The target is helix-loop-helix protein 15 from nematodes of the order Rhabditida. Its binding site comprises two helices and the loop between them, and the binder is a nanobody (VHH).

Target sequence: MLMEDGGLDTTSEEYRKLSKAERRKRRRATPKYRNLHATRERIRVESFNMAFSQLRALLPTLPVEKKLSKIEILRFSIAYISFLDNLLQ

Starting nanobody: EVQLVESGGGLVQPGGSLTLSCAASGSTFYIFIAAWYRQAPGKKRELVAGILGNDRGMDADSVKGRFTISRDNAKNSVYLQMNSLRAEDTAVYYCAVVLMDDPFDTHWGQGTLVTVSS

Folding the sequences together gives this model.
Amino acid sequence: MLMEDGGLDTTSEEYRKLSKAERRKRRRATPKYRNLHATRERIRVESFNMAFSQLRALLPTLPVEKKLSKIEILRFSIAYISFLDNLLQ
Amino acid sequence: EVQLVESGGGLVQPGGSLTLSCAASGSTFYIFIAAWYRQAPGKKRELVAGILGNDRGMDADSVKGRFTISRDNAKNSVYLQMNSLRAEDTAVYYCAVVLMDDPFDTHWGQGTLVTVSS
């Protein structure tokens, strides 16, 4: 099957004359490679967002109904940890 | 702009009760963390109770089971119920709060004296 690398003809004379770097560049431009990379990036972003959700769940219930931004989650987490640290002394 | 108004201190007999209050007036932001500290003459300031967000408050081992911290979000106020008071509870009590606008800024009250004496 001539399209094993996402539609590249890896047997063509034009392809075989390419440097290693240029062959890598062409493989990365294929639809198959771009779709795989996008999927990996989406998984990475989802993992990042899940970590913030887990951190938010460790914080106390807020006195107001408010969805915290990521920077707010970090700031309130620092204050929370600082208070607990002070409590343990 | 933000003022902590502490009240409720005074003279009480051993075994008695007092309620301290601390109101964060002049602020439109809710209290995120509140704590009560106390300092007796010649001693270090010590934490006696704290409340984090709307979670149940906690008390220090030195006052375990005798002090209860609570909050009223509508009044932006924090309370310390002190029961079964003992002579060793005599101290100046301070309210400290962290507001939701700036978690790195702790506001302190001026202190209220509690004297436990027969």
């Amino acid at each position: 099957m001539l399209m094993e690398d996402g539609g590249l003809d890896t047997t063509s004379e034009e392809y075989r004359k390419l440097s290693k770097a240029e062959r890598r560049k062409r493989r990365r431009a294929t639809p198959k490679y771009r779709n795989l990379h996008a999927t990996r990036e989406r998984i990475r972003v989802e993992s990042f967002n899940m970590a913030f959700s887990q951190l938010r769940a460790l914080l106390p219930t807020l006195p107001v109904e408010k969805k915290l931004s990521k920077i707010e989650i970090l700031r309130f987490s620092i204050a929370y940890i600082s208070f607990l640290d002070n409590l343990l002394q | 702009e933000v003022q902590l108004v502490e009240s409720g201190g005074g003279l009480v007999q051993p075994g008695g009760s007092l309620t301290l209050s601390c109101a964060a007036s002049g602020s439109t932001f809710y209290i995120f963390i509140a704590a009560w500290y106390r300092q007796a003459p010649g001693k270090k300031r010590e934490l006696v109770a704290g409340i984090l967000g709307n979670d149940r408050g906690m008390d220090a081992d030195s006052v375990k089971g005798r002090f209860t911290i609570s909050r009223d979000n509508a009044k932006n106020s924090v309370y310390l119920q002190m029961n079964s008071l003992r002579a060793e509870d005599t101290a100046v009590y301070y309210c400290a709060v962290v507001l939701m606008d700036d978690p790195f800024d702790t506001h302190w009250g001026q202190g209220t004296l509690v004297t436990v004496s027969s």

All structures and binding outcomes here come from computation, not measurement. Residues are numbered sequentially along each chain, not by an antibody scheme.

The target's loop presents Pro60, Thr61, Leu62, Pro63 and Val64. The following helix offers Arg75 and a largely hydrophobic face that includes Phe76, Ala79, Tyr80, Phe83 and Leu87. Each variant is made from and compared with the current lead, the best design so far, which is initially the starting nanobody.

## Variant 1: position 55

This variant has valine in place of Asp55, a CDR2 residue that rests against the target's Pro60 and hydrogen-bonds to the backbone of Thr61. Predicted affinity is lower, and the aspartate stays. The complex cannot be modelled reliably, but a branched, nonpolar side chain may be a poor neighbour for the loop's polar backbone.

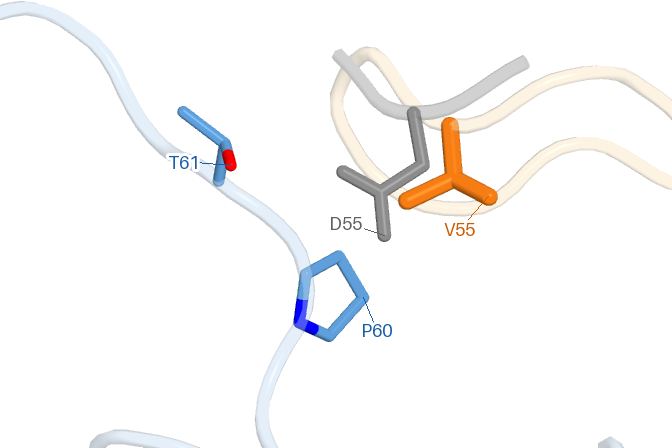
Valine (orange) in place of the binder's Asp55 (gray), with target residues Pro60 and Thr61 (blue). Throughout, dashed lines are the polar contacts of just the one model drawn; the text counts only contacts that most of the models share.

## Variant 2: position 55

Isoleucine in place of Asp55 alters the same contact with the target's Pro60 and Thr61. It too is predicted to weaken binding and is set aside. Its contacts are uncertain, though isoleucine shares valine's branching and lack of polarity and probably suffers for the same reason.

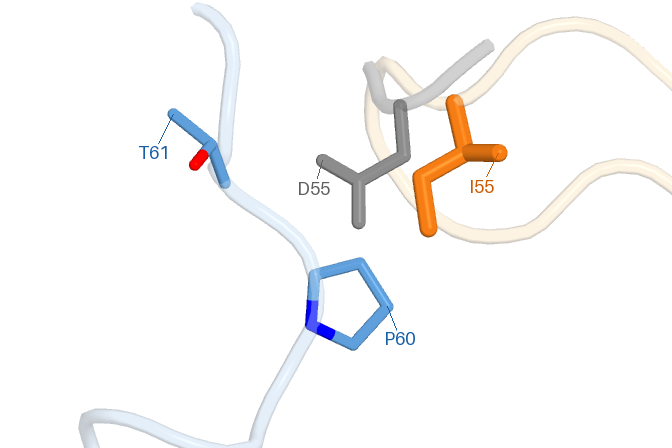
Isoleucine in place of the binder's Asp55, beside target residues Pro60 and Thr61.

## Variant 3: position 104

In CDR3, glutamine in place of Phe104 removes a ring that lies against the target's Ile78. Predicted affinity is higher, and this variant becomes the current lead. Gln104 lies along the target's Arg75 and hydrogen-bonds to it, while the binder's Met58 gains contact with the target's Phe83. A polar amide appears to suit this charged part of the helix better than an aromatic ring does.

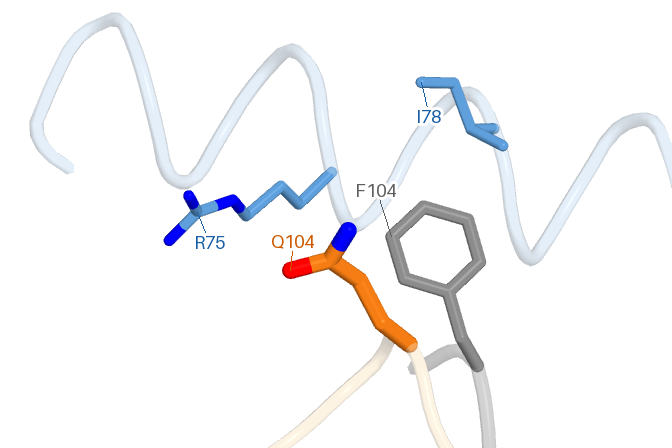
Glutamine in place of the binder's Phe104, with target residues Arg75 and Ile78.

## Variant 4: position 98

Alanine in place of Val98 shortens a CDR3 side chain that only grazes the target's Ala79. The mutation is predicted to weaken binding and is not kept. Ala98 has no consistent target contact, and the nanobody shifts: its Leu52 leaves the target's Pro60 and Tyr80, and its Ala35 replaces Leu47 against the target's Phe83. Val98 may therefore act as a support that positions other interface residues.

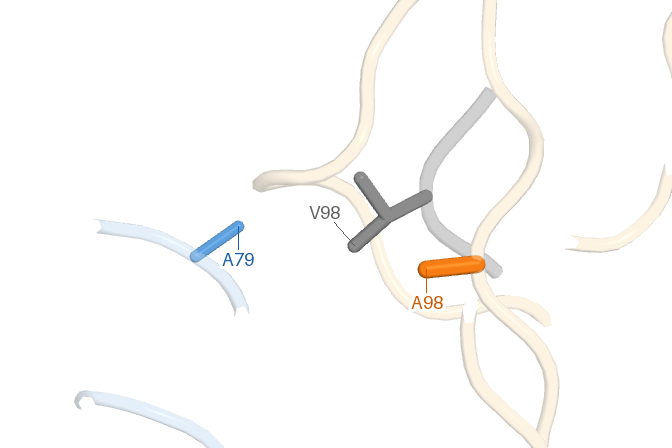
Alanine in place of the binder's Val98, near target residue Ala79.

## Variant 5: position 103

Here CDR3 carries glycine in place of Pro103, whose ring touches the target's Arg75 and Phe76. Predicted affinity is much lower, so proline is retained. No dependable model of the complex emerges. Glycine removes the ring's packing surface and frees a backbone that proline restrains, and either effect could contribute.

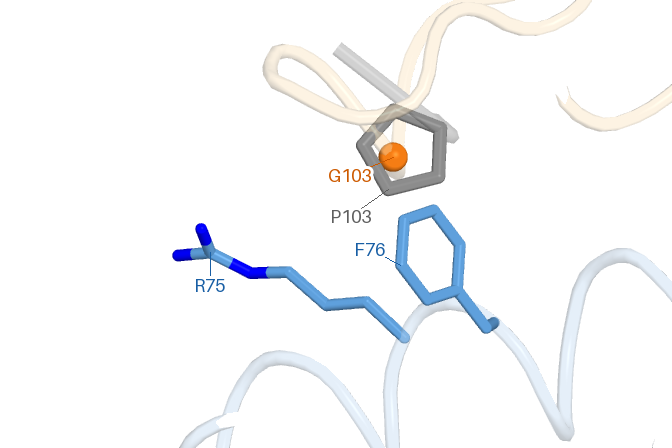
Glycine in place of the binder's Pro103, with target residues Arg75 and Phe76.

## Variant 6: position 32

Methionine in place of Phe32 changes a CDR1 residue that bridges the target's loop (Pro60, Leu62) and helix (Phe76, Ala79). This is predicted to weaken binding greatly, and the current lead stands. The nanobody's placement becomes uncertain. Hydrophobicity alone seems insufficient here, perhaps because a flexible chain cannot fill the space as a flat ring does.

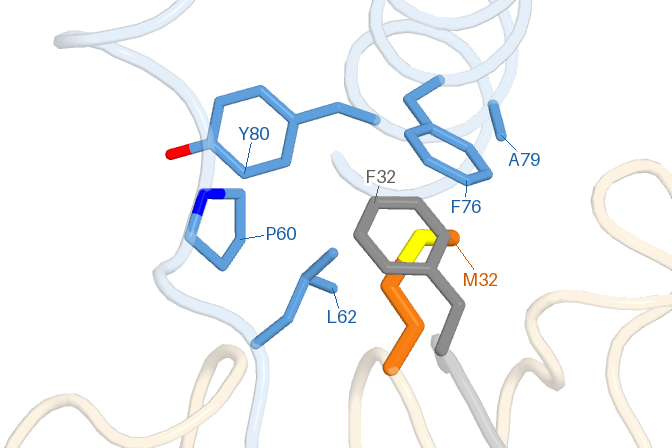
Methionine in place of the binder's Phe32, among target residues Pro60, Leu62, Phe76, Ala79 and Tyr80.

## Variant 7: position 55

Glutamine in place of Asp55 puts a longer, neutral side chain where the binder meets the target's Pro60 and Thr61. Predicted affinity is essentially unchanged, and the current lead keeps aspartate. Gln55 still touches Pro60 but lacks the hydrogen bond to Thr61. Neither that bond nor the negative charge seems essential when the residue remains polar.

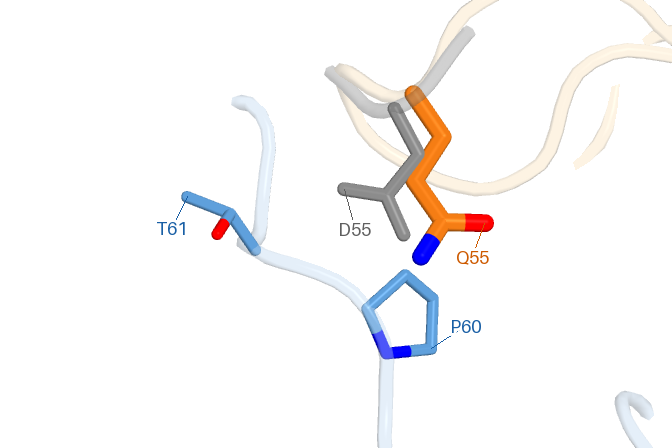
Glutamine in place of the binder's Asp55, beside target residues Pro60 and Thr61.

## Variant 8: position 33

In CDR1, aspartate in place of Ile33 changes the side chain facing the target's Ala79 and Phe83. Predicted affinity is far lower, and the mutation is dropped. There is no trustworthy structure to inspect, but burying a charge against this nonpolar patch would probably cost hydration with little in return.

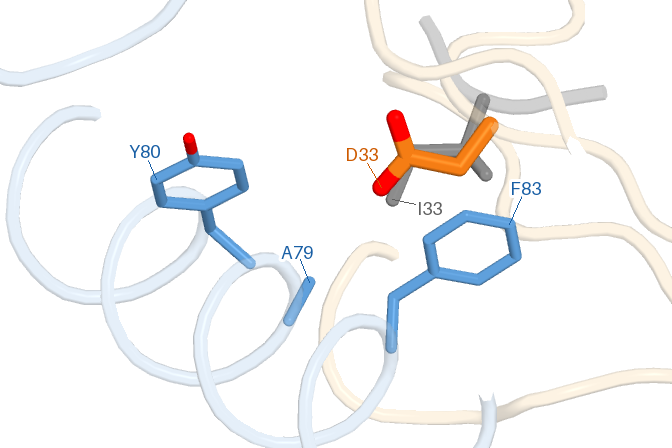
Aspartate in place of the binder's Ile33, facing target residues Ala79, Tyr80 and Phe83.

## Variant 9: position 59

This variant has isoleucine in place of Asp59, a CDR2 residue in marginal contact with the target's Leu87. Predicted binding stays about the same, and the current lead is retained. Ile59 makes no persistent contact with the target, and other contacts are both gained and lost around the site. The position seems too peripheral for a hydrophobic side chain to add much.

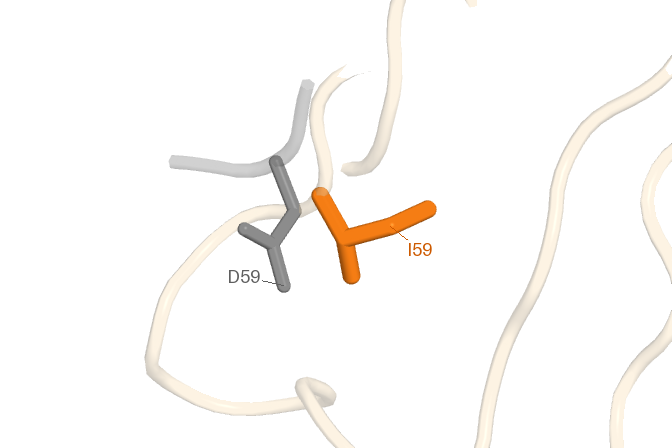
Isoleucine in place of the binder's Asp59, with no target residue near enough to be shown.

## Variant 10: position 55

Isoleucine in place of Asp55 is now tested in the nanobody carrying Gln104, where the aspartate still contacts the target's Pro60 and Thr61. Predicted affinity is again lower, and aspartate remains. This time the model shows Ile55 against Pro60 without the bond to Thr61. Since glutamine loses that bond at no apparent cost, isoleucine's nonpolar character or branched shape is the likelier cause.

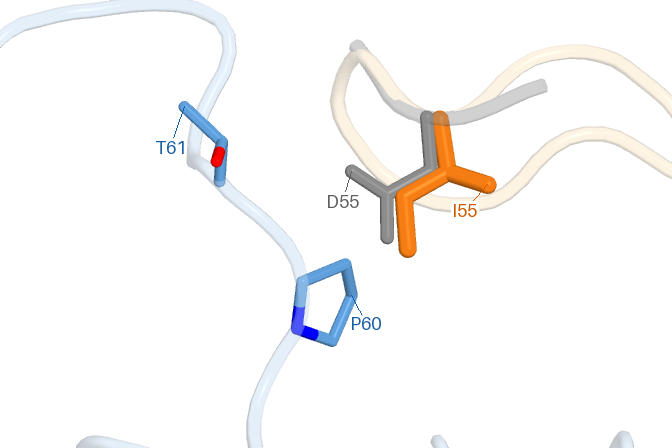
Isoleucine in place of the binder's Asp55, next to target residues Pro60 and Thr61.

## Variant 11: position 33

Tryptophan in place of Ile33 brings a large aromatic group to the binder's contact with the target's Ala79 and Phe83. It is predicted to weaken binding sharply and is discarded. The bound arrangement is unresolved, but the ring system may simply not fit. Together with the aspartate result, this suggests a need for a hydrophobic residue of moderate size.

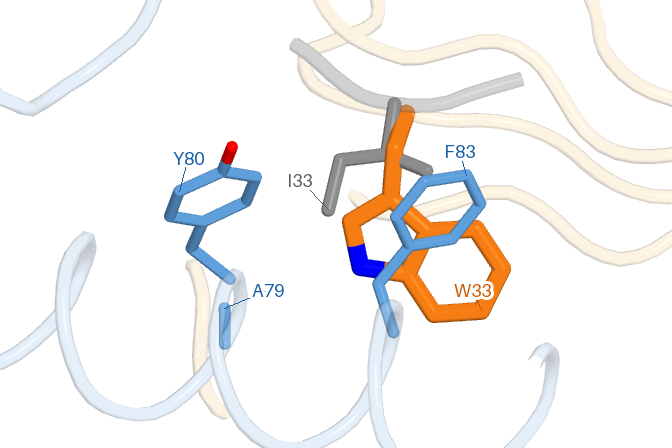
Tryptophan in place of the binder's Ile33, facing target residues Ala79, Tyr80 and Phe83.

## Variant 12: position 32

Tryptophan in place of Phe32 enlarges the binder's ring amid the target's Pro60, Leu62, Phe76 and Ala79. Predicted affinity is comparable, so phenylalanine stays. On the target, Trp32 gives up Ala79, reaches Leu59, Pro63 and Tyr80, and hydrogen-bonds to the Pro60 backbone. The site evidently accepts a larger aromatic group, but losses nearby, such as the contact between the binder's Ile33 and the target's Ala79, may offset the gains.

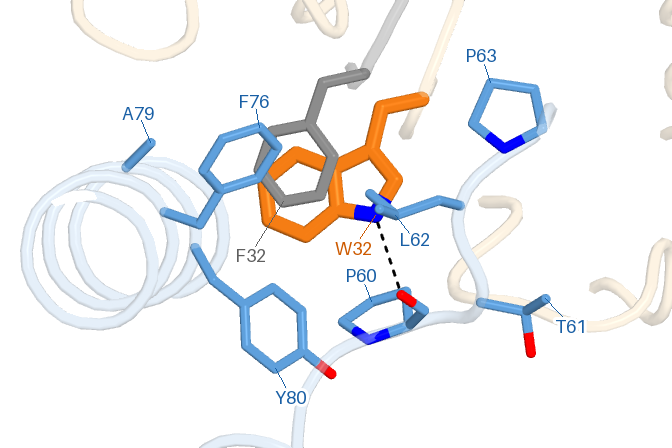
Tryptophan in place of the binder's Phe32, with target residues including Pro60, Leu62, Pro63, Phe76 and Tyr80.

## Variant 13: position 50

Leucine in place of Gly50 adds a side chain where CDR2 only brushes the target's Phe83. The result is lower predicted affinity, and glycine is kept. Leu50 does meet Phe83, but the binder's Leu47 loses that ring, its Ile33 leaves the target's Ala79, and its Asn54 no longer bonds to the target's Leu62. Despite some new contacts elsewhere, the added bulk appears to displace useful packing.

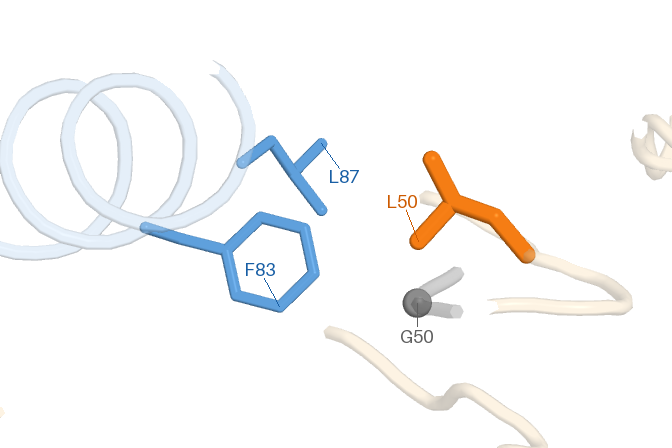
Leucine in place of the binder's Gly50, near target residues Phe83 and Leu87.

## Variant 14: position 54

CDR2 now has isoleucine in place of Asn54. The asparagine touches the target's Thr61 and Pro63, makes a backbone-to-backbone hydrogen bond with Thr61, and bonds through its side chain to the Leu62 backbone. Predicted affinity is much higher, making this variant, which also carries Gln104, the current lead.

Ile54 loses the bond to Leu62 but preserves the other interactions. The binder's Tyr30 also gains contact with the target's Pro63, and its Gln104 bonds to the backbone of the target's Arg75. A nonpolar side chain probably complements the proline ring and threonine methyl group well enough to outweigh the lost bond.

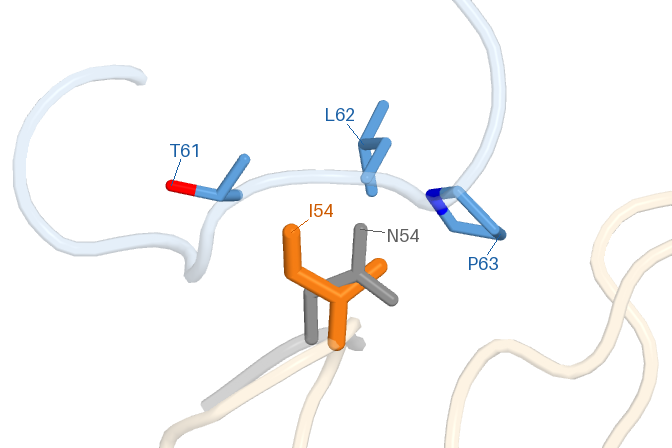
Isoleucine in place of the binder's Asn54, against target residues Thr61, Leu62 and Pro63.

## Variant 15: position 52

Tyrosine in place of Leu52 changes a CDR2 residue nestled among the target's Pro60, Tyr80 and Phe83. The mutation is predicted to weaken binding severely and is not adopted. Tyr52 keeps those partners and reaches the target's Leu84, while the binder's Phe32 loses the target's Ala79. Crowding is plausible, although the contacts alone do not explain so large a drop.

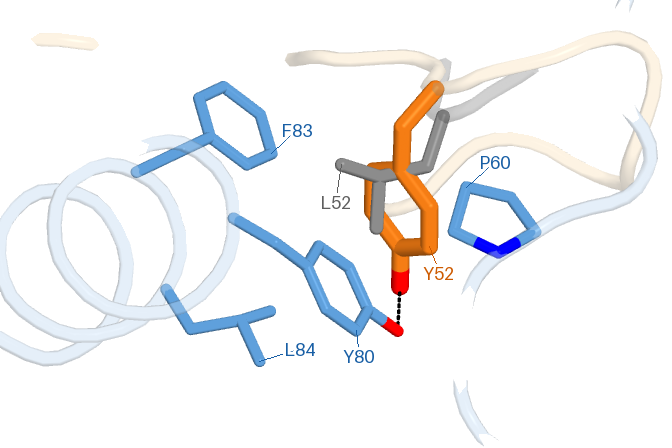
Tyrosine in place of the binder's Leu52, among target residues Pro60, Tyr80, Phe83 and Leu84.

## Variant 16: position 32

Asparagine in place of Phe32 substitutes a small amide for the binder's ring against the target's Pro60, Leu62, Phe76 and Ala79. Predicted affinity is lower, leaving the current lead unchanged. On the target, Asn32 touches Thr61, Leu62 and Phe76, bonds to the Leu62 backbone, and uses its own backbone to bond to Tyr80. However, it loses Pro60 and Ala79, and the binder's Ile54 loses its backbone bond with Thr61. The new polar interactions apparently cannot replace aromatic packing.

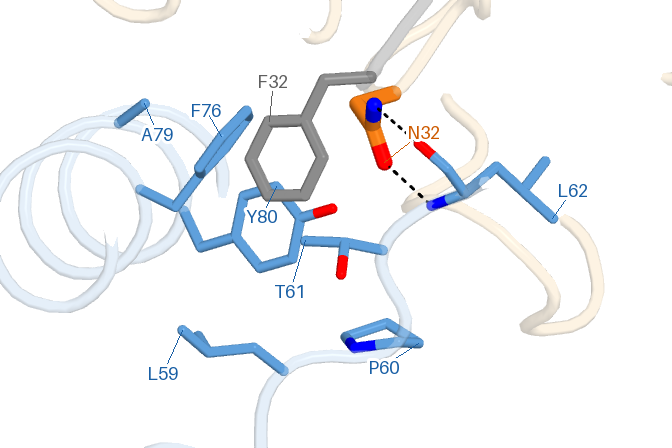
Asparagine in place of the binder's Phe32, with target residues including Pro60, Thr61, Leu62, Phe76 and Tyr80.

## Variant 17: position 52

Valine in place of Leu52 shortens the binder side chain that meets the target's Pro60, Tyr80 and Phe83. This is predicted to strengthen binding, and the variant becomes the current lead. Val52 has the same partners, so the contacts offer no direct explanation. Given the result with tyrosine, a compact residue may fit this space with less strain.

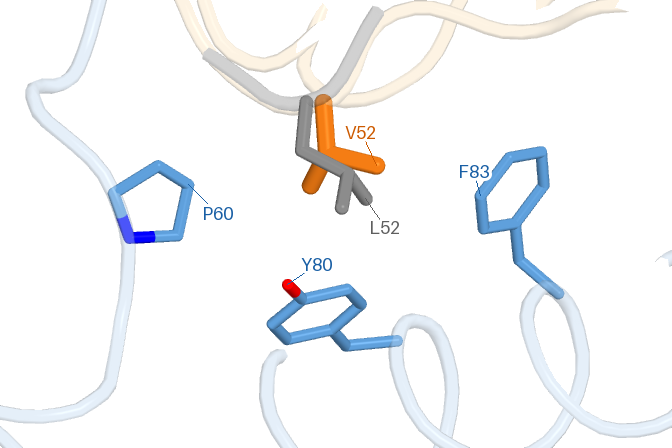
Valine in place of the binder's Leu52, among target residues Pro60, Tyr80 and Phe83.

## The best design and what the target favors

The best design overall has valine in place of Leu52, isoleucine in place of Asn54 and glutamine in place of Phe104. Its complex is modelled with confidence, and its predicted affinity is much higher than that of the starting nanobody.

Final sequence: EVQLVESGGGLVQPGGSLTLSCAASGSTFYIFIAAWYRQAPGKKRELVAGIVGIDRGMDADSVKGRFTISRDNAKNSVYLQMNSLRAEDTAVYYCAVVLMDDPQDTHWGQGTLVTVSS

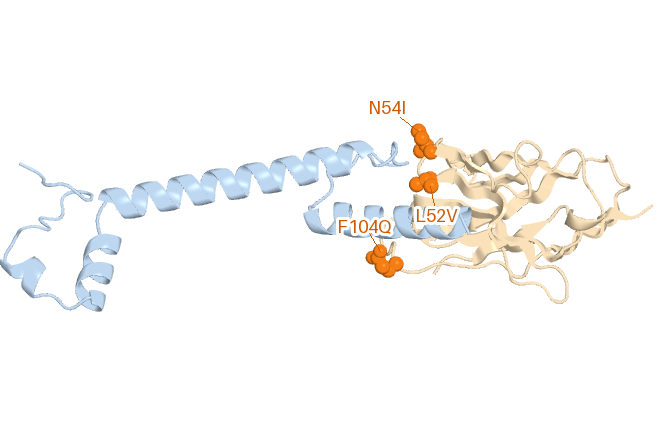
The final complex, with the target in pale blue, the binder in pale orange and the side chains that differ from the start as orange spheres.

The predictions favor a closely fitted hydrophobic core where the target's loop meets the following helix. On the binder, this means an aromatic ring at position 32, a medium-sized aliphatic residue such as isoleucine at 33, a compact valine at 52 and glycine at 50. Along the target's loop, they favor isoleucine at binder position 54, with its backbone bonded to the target's Thr61, and a polar residue at binder position 55. Near the target's Arg75, the preferred binder residues are Pro103 and a hydrogen-bonding glutamine at 104.

Other binder residues complete the modelled interface but are untested. Tyr30 and Met100 cover the target's Pro63 and Val64, Leu47 and Met58 cover its Phe83 and Leu87, and Arg56 hydrogen-bonds to its Tyr80 and the backbone of its Leu58.

In the binder, the predictions disfavor added bulk at positions 33, 50 and 52, a negative charge at 33, loss of the ring at 32 or 103, branched nonpolar residues at 55, and trimming of Val98. Extra contacts do not by themselves raise predicted affinity, and the favored side chains are those whose size and polarity match the patch of target they face.